Designing a minibinder against a MarR family regulator

The target is a MarR family transcriptional regulator from Herbiconiux ginsengi, or possibly one domain of it. All structures and outcomes here are model predictions, and experiments might show different effects on binding.

Target sequence: MYARHFPEVDPEPYLLGVAVQRMAATMRLQMDARVYQPAGVSIAHVRILIALATVGSTTPSELARFTQVSPSSVSSVLRTLRRNGHVAVDSPDDSADGRVKLVRILPAGERAMTELMSEMTVIESEWASVLSAVERRKLIAILRTMASGTEGVAGAV

Starting design: DDDDDDDPEFAAKLKENGMDKIMEELEKAESSPDSDSPESLAKIARLIAELKMKLVAILKQAIKEGNSKMVSSVMDFMRLVLFREYKLLKRQ

In silico complex, binder last:
């Protein structure tokens, strides 16, 4: 339906929101179809793997905070990663907590992370390829301006 | 203030740790005509390792302080550093 049915309403805020949401949805669908589904992983799985590759070893509690993924999703992903030989879970003898588990990325996990990032980079480069270098920088700046300007307003969201 | 960034607290941390200069040196080494030489590849690897070490330190402090915004900014920046590390591995 064309916005001309509502002439007193400026259509540009609506069109902007639709364009951003449509592109974000397209990006998510393509990433899922071309990377996540073929690898048998979720976005939470990818986030946790990237975090472990960054820090090397950490606790499940810290992983939840690093990735902003729920503790139950962290537990589920860690079970899969451990089963696949991508991480090890150690219980240090001298742990003050006695229940603290250290999750450590293994070489196979690092290779899996590298492969996932390689595939993600291909898709992201395709998305960017229709824009000049100048257009890419301008769009990034515009989106950052929008994100920054709405954080104070949307604090509960 | 004259800084143009979307997370001024994170940008300040980058500058305080000299990471902006490390990024400049990294970009210079990566774009050099001899960037595939063993010496250049070793320099790039060292600069990336230094960035990762500093980012991990900032990340752990941000978690200790409960600073979710800083945590998100560090993790977003770390993905960019990991991407450069991936590119380095492809050159070898």
């Amino acid at each position: 339906m064309y916005a001309r049915h509502f002439p007193e309403v400026d259509p540009e805020p609506y069109l902007l929101g639709v364009a951003v949401q449509r592109m974000a949805a397209t990006m998510r669908l393509q990433m899922d179809a071309r990377v996540y589904q073929p690898a048998g992983v979720s976005i939470a799985h990818v986030r946790i793997l990237i975090a472990l590759a960054t820090v090397g070893s950490t606790t499940p509690s810290e992983l939840a905070r690093f990735t902003q993924v729920s503790p139950s999703s962290v537990s589920s992903v860690l079970r899969t990663l451990r089963r696949n030989g991508h991480v090890a879970v150690d219980s240090p003898d001298d742990s003050a907590d006695g229940r603290v588990k250290l999750v450590r990325i293994l070489p196979a996990g690092e290779r899996a992370m590298t492969e996932l990032m390689s595939e993600m980079t291909v898709i992201e480069s395709e998305w960017a390829s229709v824009l000049s270098a100048v257009e890419r920088r301008k769009l990034i700046a515009i989106l950052r301006t929008m994100a920054s300007g709405t954080e104070g307003v949307a604090g509960a969201v | 203030d004259d800084d143009d960034d979307d997370d001024p607290e994170f940008a300040a941390k980058l500058k305080e740790n000299g990471m902006d200069k490390i990024m400049e040196e990294l970009e210079k080494a990566e774009s050099s005509p001899d960037s595939d030489s063993p010496e250049s590849l070793a320099k790039i690897a060292r600069l990336i390792a230094e960035l990762k070490m500093k980012l991990v330190a900032i990340l752990k402090q941000a978690i200790k302080e409960g600073n979710s915004k800083m945590v998100s900014s560090v993790m977003d920046f770390m993905r960019l550093v990991l991407f450069r590390e991936y590119k380095l591995l492809k050159r070898q």

The starting design has 92 residues and meets the target mainly through its third and fourth helices. On helix 3, V56 rests against target V55, L59 against target F66, and I63 against target R65 and F66. Along helix 4, M75, M78, L82 and F83 lie against target A51, T54, M117 and T121, respectively, while Y86 reaches target T114 and S118. There are polar links too: binder S72 hydrogen-bonds to target Q68, Y86 to target S118, and R79 forms a salt bridge with target E124. In the binder's acidic N-terminal loop, D6 pairs with target R144. Every mutation below is made in the binder, and each design is built from and compared with the best design so far.

1. V71I with L82M is disfavored by the calculation. Before the change, V71 only grazes target R65 and F66, and L82 sits against target M117. The variant cannot be placed reliably on the target, so its contacts are unknown. Both substitutions stay hydrophobic but alter shape, adding a carbon at 71 and exchanging a branched side chain for a flexible one at 82. Either could be responsible, and the starting design stays.

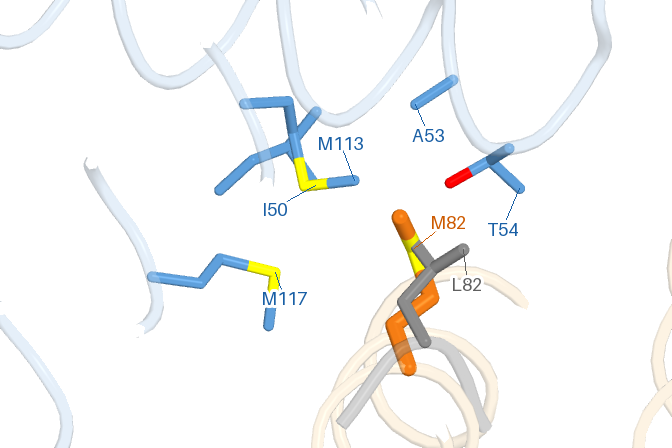
Binder L82M near target I50, A53, T54, M113 and M117, with the old side chain in gray, the new one in orange and target residues in blue. Only one of the repeated predictions is pictured each time, with dashes for its possible hydrogen bonds; the description keeps to bonds found in a majority of the models.

2. D6L is predicted to boost binding. The aspartate's salt bridge with target R144 disappears, and the leucine hardly touches that residue. The gains come elsewhere: binder D5 now lies against target I140 and makes a backbone hydrogen bond to R144, and binder R79 reaches target M120. Removing a charge from this very acidic loop may let it settle in a better position, so a salt bridge is not automatically worth keeping. D6L is carried forward.

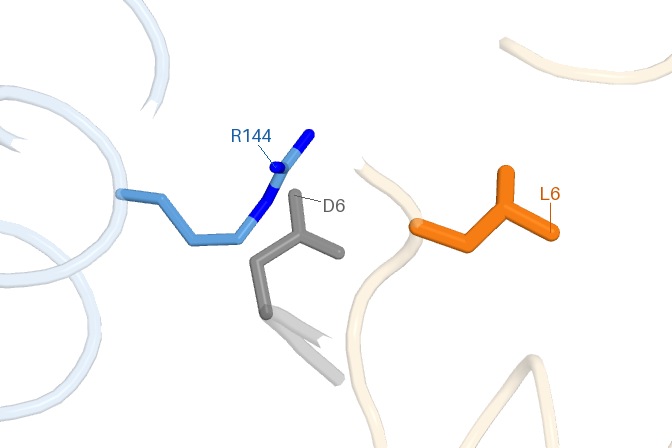
Binder D6L beside target R144, with the old binder superimposed on the new pose.

3. The pair D5G and K52L brings a large predicted loss. D5 has been making a salt bridge with target R137 in addition to its contacts with I140 and R144, while K52 only brushes target A53 and T54. No dependable pose emerges for the variant. Glycine removes the side chain and probably loosens the loop, but the loss of the lysine could matter as well. Neither mutation is kept.

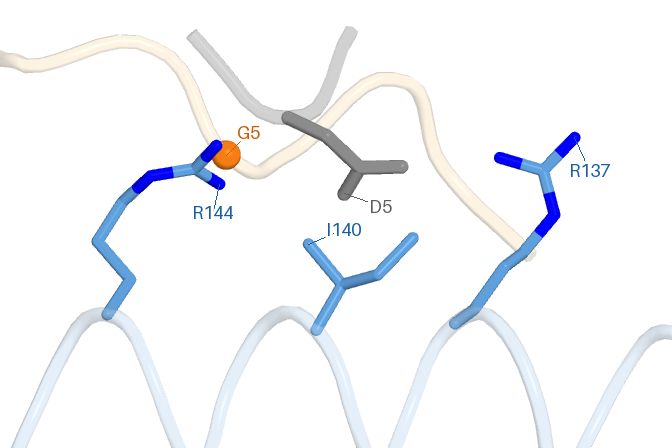
Binder D5G with target R137, I140 and R144, the variant overlaid on the earlier design's pose.

4. Together, D7S, K52Q and F83L rank far worse. D7 has only a faint contact with target R144 and S148, K52 is similarly marginal, and F83 lies against target T121. Again the model finds no convincing placement. A leucine may cover T121 less well than a phenyl ring does. This design also shares the loss of K52 with the previous one, which casts suspicion on that change without isolating it. All are dropped.

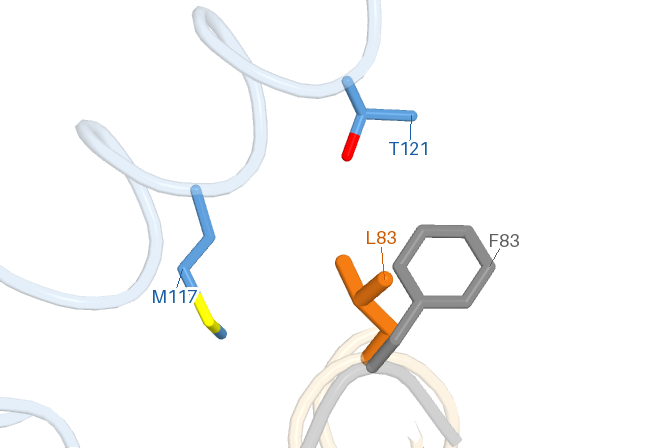
Binder F83L next to target M117 and T121.

5. The combination D5L, L6M and R79Q is predicted to diminish binding. L5 lies against target I140, L143 and R144, but lacks the aspartate's salt bridge to R137 and the backbone hydrogen bond. M6, like L6, scarcely meets R144. Q79 keeps the arginine's contact with target I50 while giving up M120 and the salt bridge to E124. Elsewhere, binder M75 gains target I50, but I63 loses target R65 and L82 loses target A53. The new hydrophobic contacts apparently do not repay these losses, and the D6L design remains the best so far.

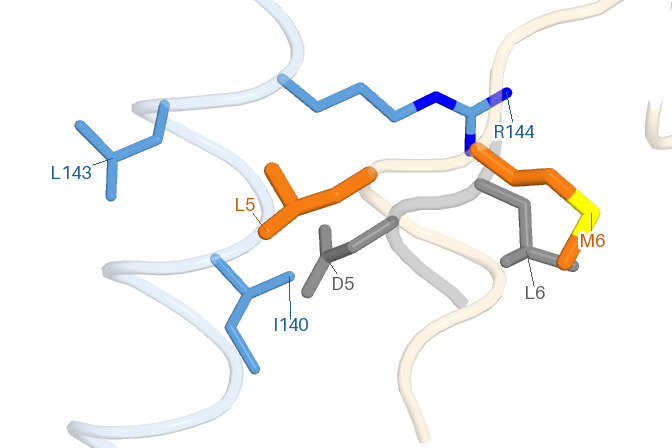
Binder D5L and L6M near target I140, L143 and R144, with the old binder superimposed on the new pose.

6. L6K on its own ranks worse. The lysine makes more contact with target R144 than the leucine does, yet the gains of design 2 vanish: binder D5 loses I140 and its backbone hydrogen bond, and R79 loses target M120. Repulsion between lysine and arginine may contribute, but aspartate also ranks below leucine here. The inference that fits both is that this loop sits better with an uncharged residue at position 6. Leucine stays.

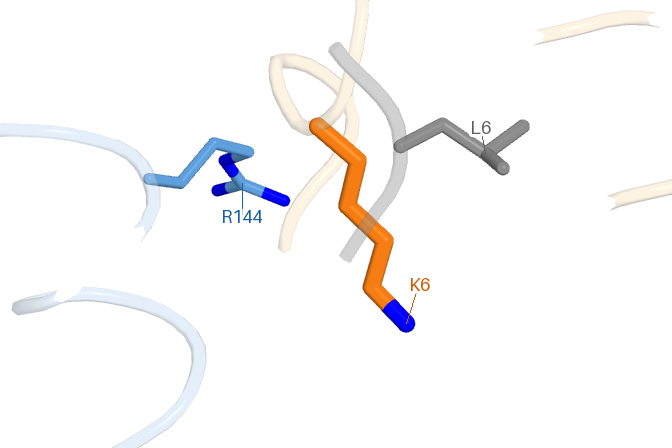
Binder L6K alongside target R144.

7. D5F, M78A and R79G are predicted to be tolerated as a group, with essentially no change in rank. F5 lies against target R137 and I140 and preserves the backbone hydrogen bond to R144. A78 still touches target T54, as the methionine does. G79 gives up target I50, M120 and E124 and just skims M117, and binder K69 loses a salt bridge to target E151. The contacts do not explain why so many losses cost so little. Gains and losses may cancel, but R79 is evidently not indispensable in this combination. The design is not adopted.

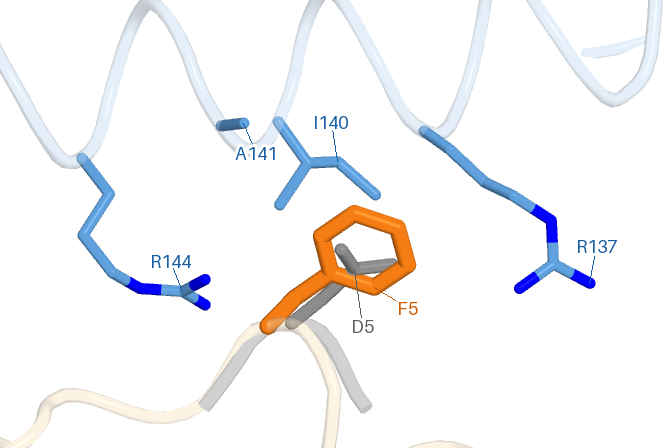
Binder D5F among target R137, I140, A141 and R144.

8. The calculation strongly disfavors D7L with K60S. D7 sits at the fringe of the interface near target R144 and S148, whereas K60 lies against target F66. The variant has no trustworthy pose. A lysine's long hydrocarbon stem can cover an aromatic ring in a way that serine cannot, which offers one explanation, though the loop mutation may also contribute. Both are set aside.

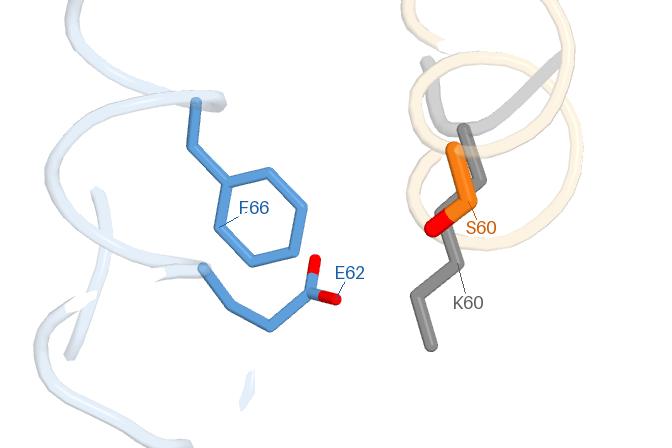
Binder K60S near target E62 and F66.

9. The single mutation V71A gives a predicted loss. In the best design so far, V71 rests against target Q68, and alanine makes no lasting contact with the target. Binder D5 also slips off target I140. The valine's branched side chain probably supplies the reach needed to meet the Q68 loop. Extra bulk is not necessarily helpful, since isoleucine is part of the lower-ranked design 1. V71 is retained.

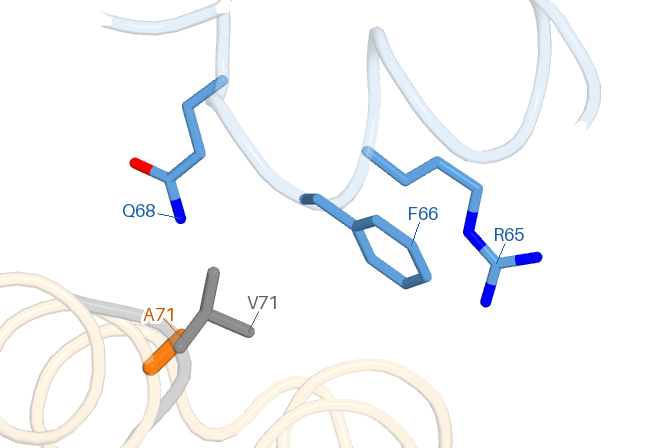
Binder V71A with target R65, F66 and Q68.

10. L82F is predicted to be damaging. By now the leucine nestles among target I50, A53, M113 and M117, bridging two separate stretches of the target chain. Phenylalanine keeps the methionines but loses I50 and A53, although binder M75 picks up I50. The site is hydrophobic, yet a flat, rigid ring seems to fit it less well than a compact branched side chain. L82 is kept.

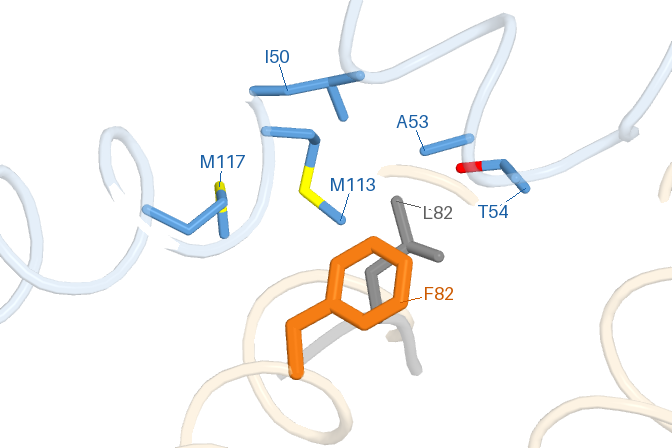
Binder L82F amid target I50, A53, T54, M113 and M117.

11. I63Q with M78A yields a large predicted gain. Q63 lies against target R65 and F66 just as the isoleucine does, and A78 retains target T54. The new contact is between binder M75 and target I50, but it also appears in lower-ranked designs, so the contacts alone do not account for the gain. A smaller residue at 78 may let helix 4 seat more comfortably, and glutamine may suit the partly polar surface near R65. Neither mutation is tested alone, so they share the credit. This becomes the best design so far.

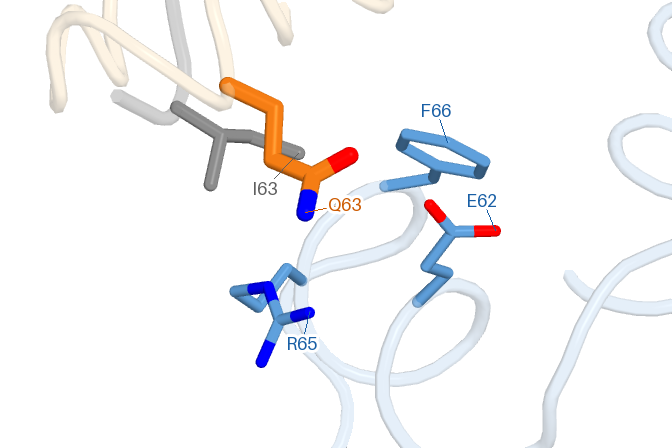
Binder I63Q beside target E62, R65 and F66.

12. L82W ranks far worse. Tryptophan touches target A53 and M113 and adds a hydrogen bond to T54, but it loses the leucine's contacts with I50 and M117. Binder R79 now reaches M117, while binder S68 loses its backbone hydrogen bond to target Q68. Taken with L82F, this suggests that aromatic rings fit the pocket poorly, and that a new hydrogen bond does not compensate for the wrong shape. Leucine again stays.

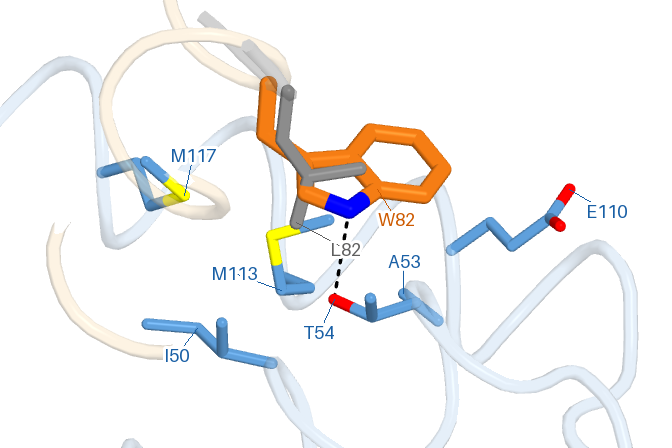
Binder L82W surrounded by target I50, A53, T54, E110, M113 and M117.

13. D4E leaves predicted binding about the same. D4 makes a backbone hydrogen bond to target R144, whereas E4 has only glancing contact with R137 and R144. Binder K69 also stops touching target E151. The mutation preserves the negative charge near these arginines, which may matter more than the exact contacts at a presumably mobile chain end. It is not carried forward.

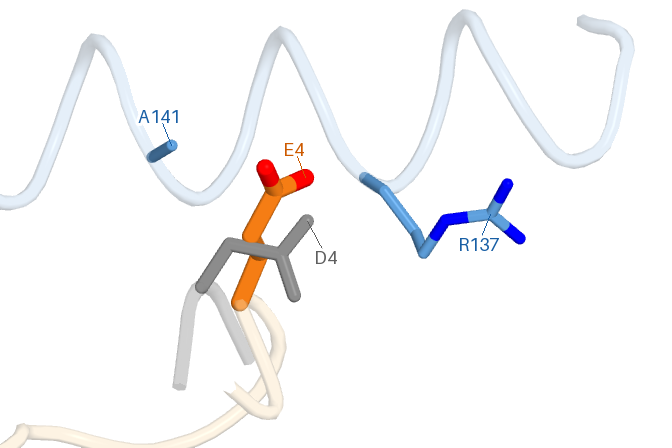
Binder D4E near target R137 and A141.

14. L59F, M75E and R79K together are predicted to be severely damaging. Beforehand, L59 lies against target F66, M75 against I50 and A51, and R79 spans I50, M120 and E124. The variant cannot be positioned with any certainty. Putting a charged glutamate against nonpolar I50 and A51 is a plausible cause, although the bulkier residue at 59 and the shorter one at 79 cannot be excluded. None is kept.

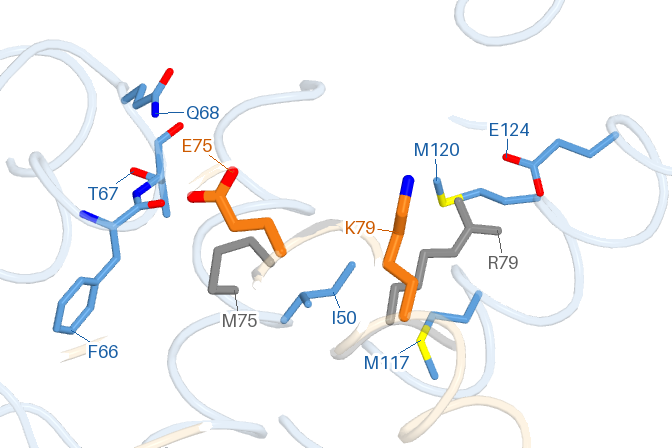
Binder R79K and M75E with target I50, F66, T67, Q68, M117, M120 and E124, the variant overlaid on the earlier design's pose.

15. The set K13A, Q63V and S68T is favored by the calculation. Position 13, in helix 1, has no persistent target contact before or after. V63 keeps target R65 and F66, and binder T68 keeps the backbone hydrogen bond to target Q68. Binder V71 regains its contact with target Q68. Valine and threonine both branch close to the backbone and may firm up the fit around this target loop, though the effects cannot be separated. The result does show that position 63 need not be polar. All are carried forward.

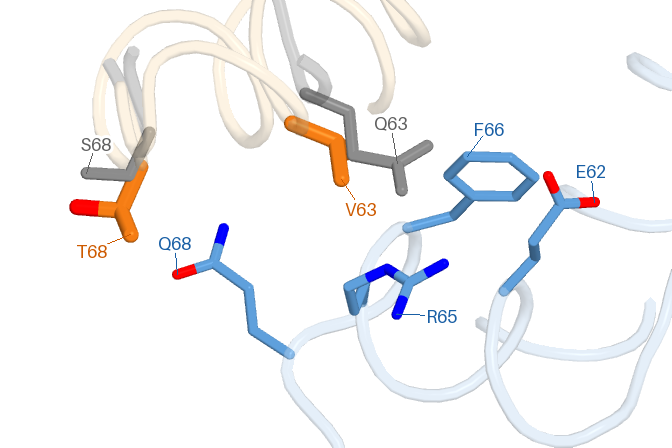
Binder Q63V and S68T near target E62, R65, F66 and Q68.

16. S73D with Y86M makes no clear difference to the ranking. S73 has no steady partner on the target, while D73 forms a salt bridge with target R144. M86 rests against target T114, as the tyrosine does. An exposed salt bridge may be worth little because water competes for both charges, or a gain at one position may offset a loss at the other. The design is not adopted.

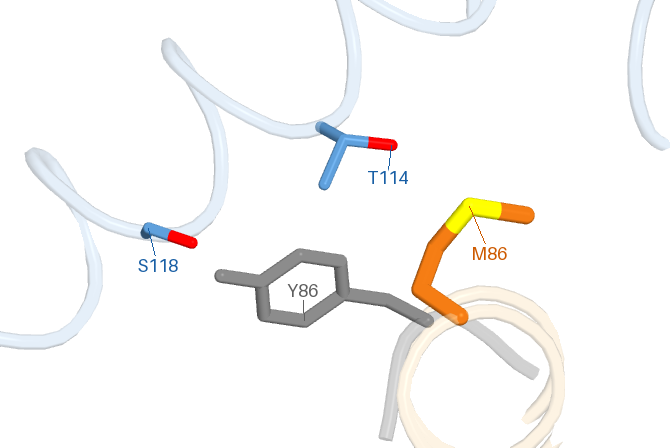
Binder Y86M next to target T114 and S118.

The overall best is design 15, which differs from the start by D6L, K13A, I63V, S68T and M78A. It ranks far better than the starting design, and its interface is predicted with confidence.

Final design: DDDDDLDPEFAAALKENGMDKIMEELEKAESSPDSDSPESLAKIARLIAELKMKLVAILKQAVKEGNTKMVSSVMDFARLVLFREYKLLKRQ

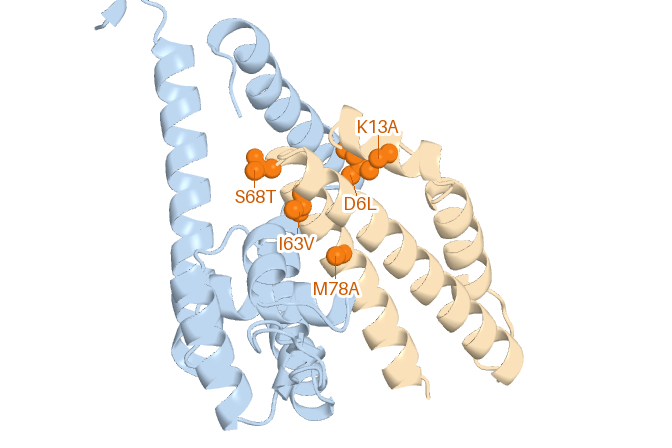
The whole final complex, with the target in pale blue, the binder in pale orange and the side chains that differ from the start as orange spheres.

For this target, the predictions favor a closely fitted, largely hydrophobic face on helix 4. Binder position 82 prefers leucine, which reaches target I50, A53, M113 and M117. Around it, the best design has methionine at 75 against target I50 and A51, a small alanine at 78 against T54, and phenylalanine at 83 against T121. Binder L59, K60, V63 and V71 gather around target F66, with valine preferred to alanine at 71. The polar links run from binder T68 and S72 to target Q68, K52 to the target A53 backbone, K69 to target E151 and R79 to target E124, though none is tested in isolation. In the N-terminal loop, leucine at 6 is favored over aspartate or lysine, with the backbone bonding to target R144.

The clearest changes to avoid, by prediction, are aromatic rings at binder position 82, a charge at 6 and trimming V71. Replacing K52, shortening K60 or putting a charge at 75 also calls for caution, although that evidence comes only from combined mutations. Overall, the predictions favor side chains of the right shape more consistently than they favor extra salt bridges or hydrogen bonds.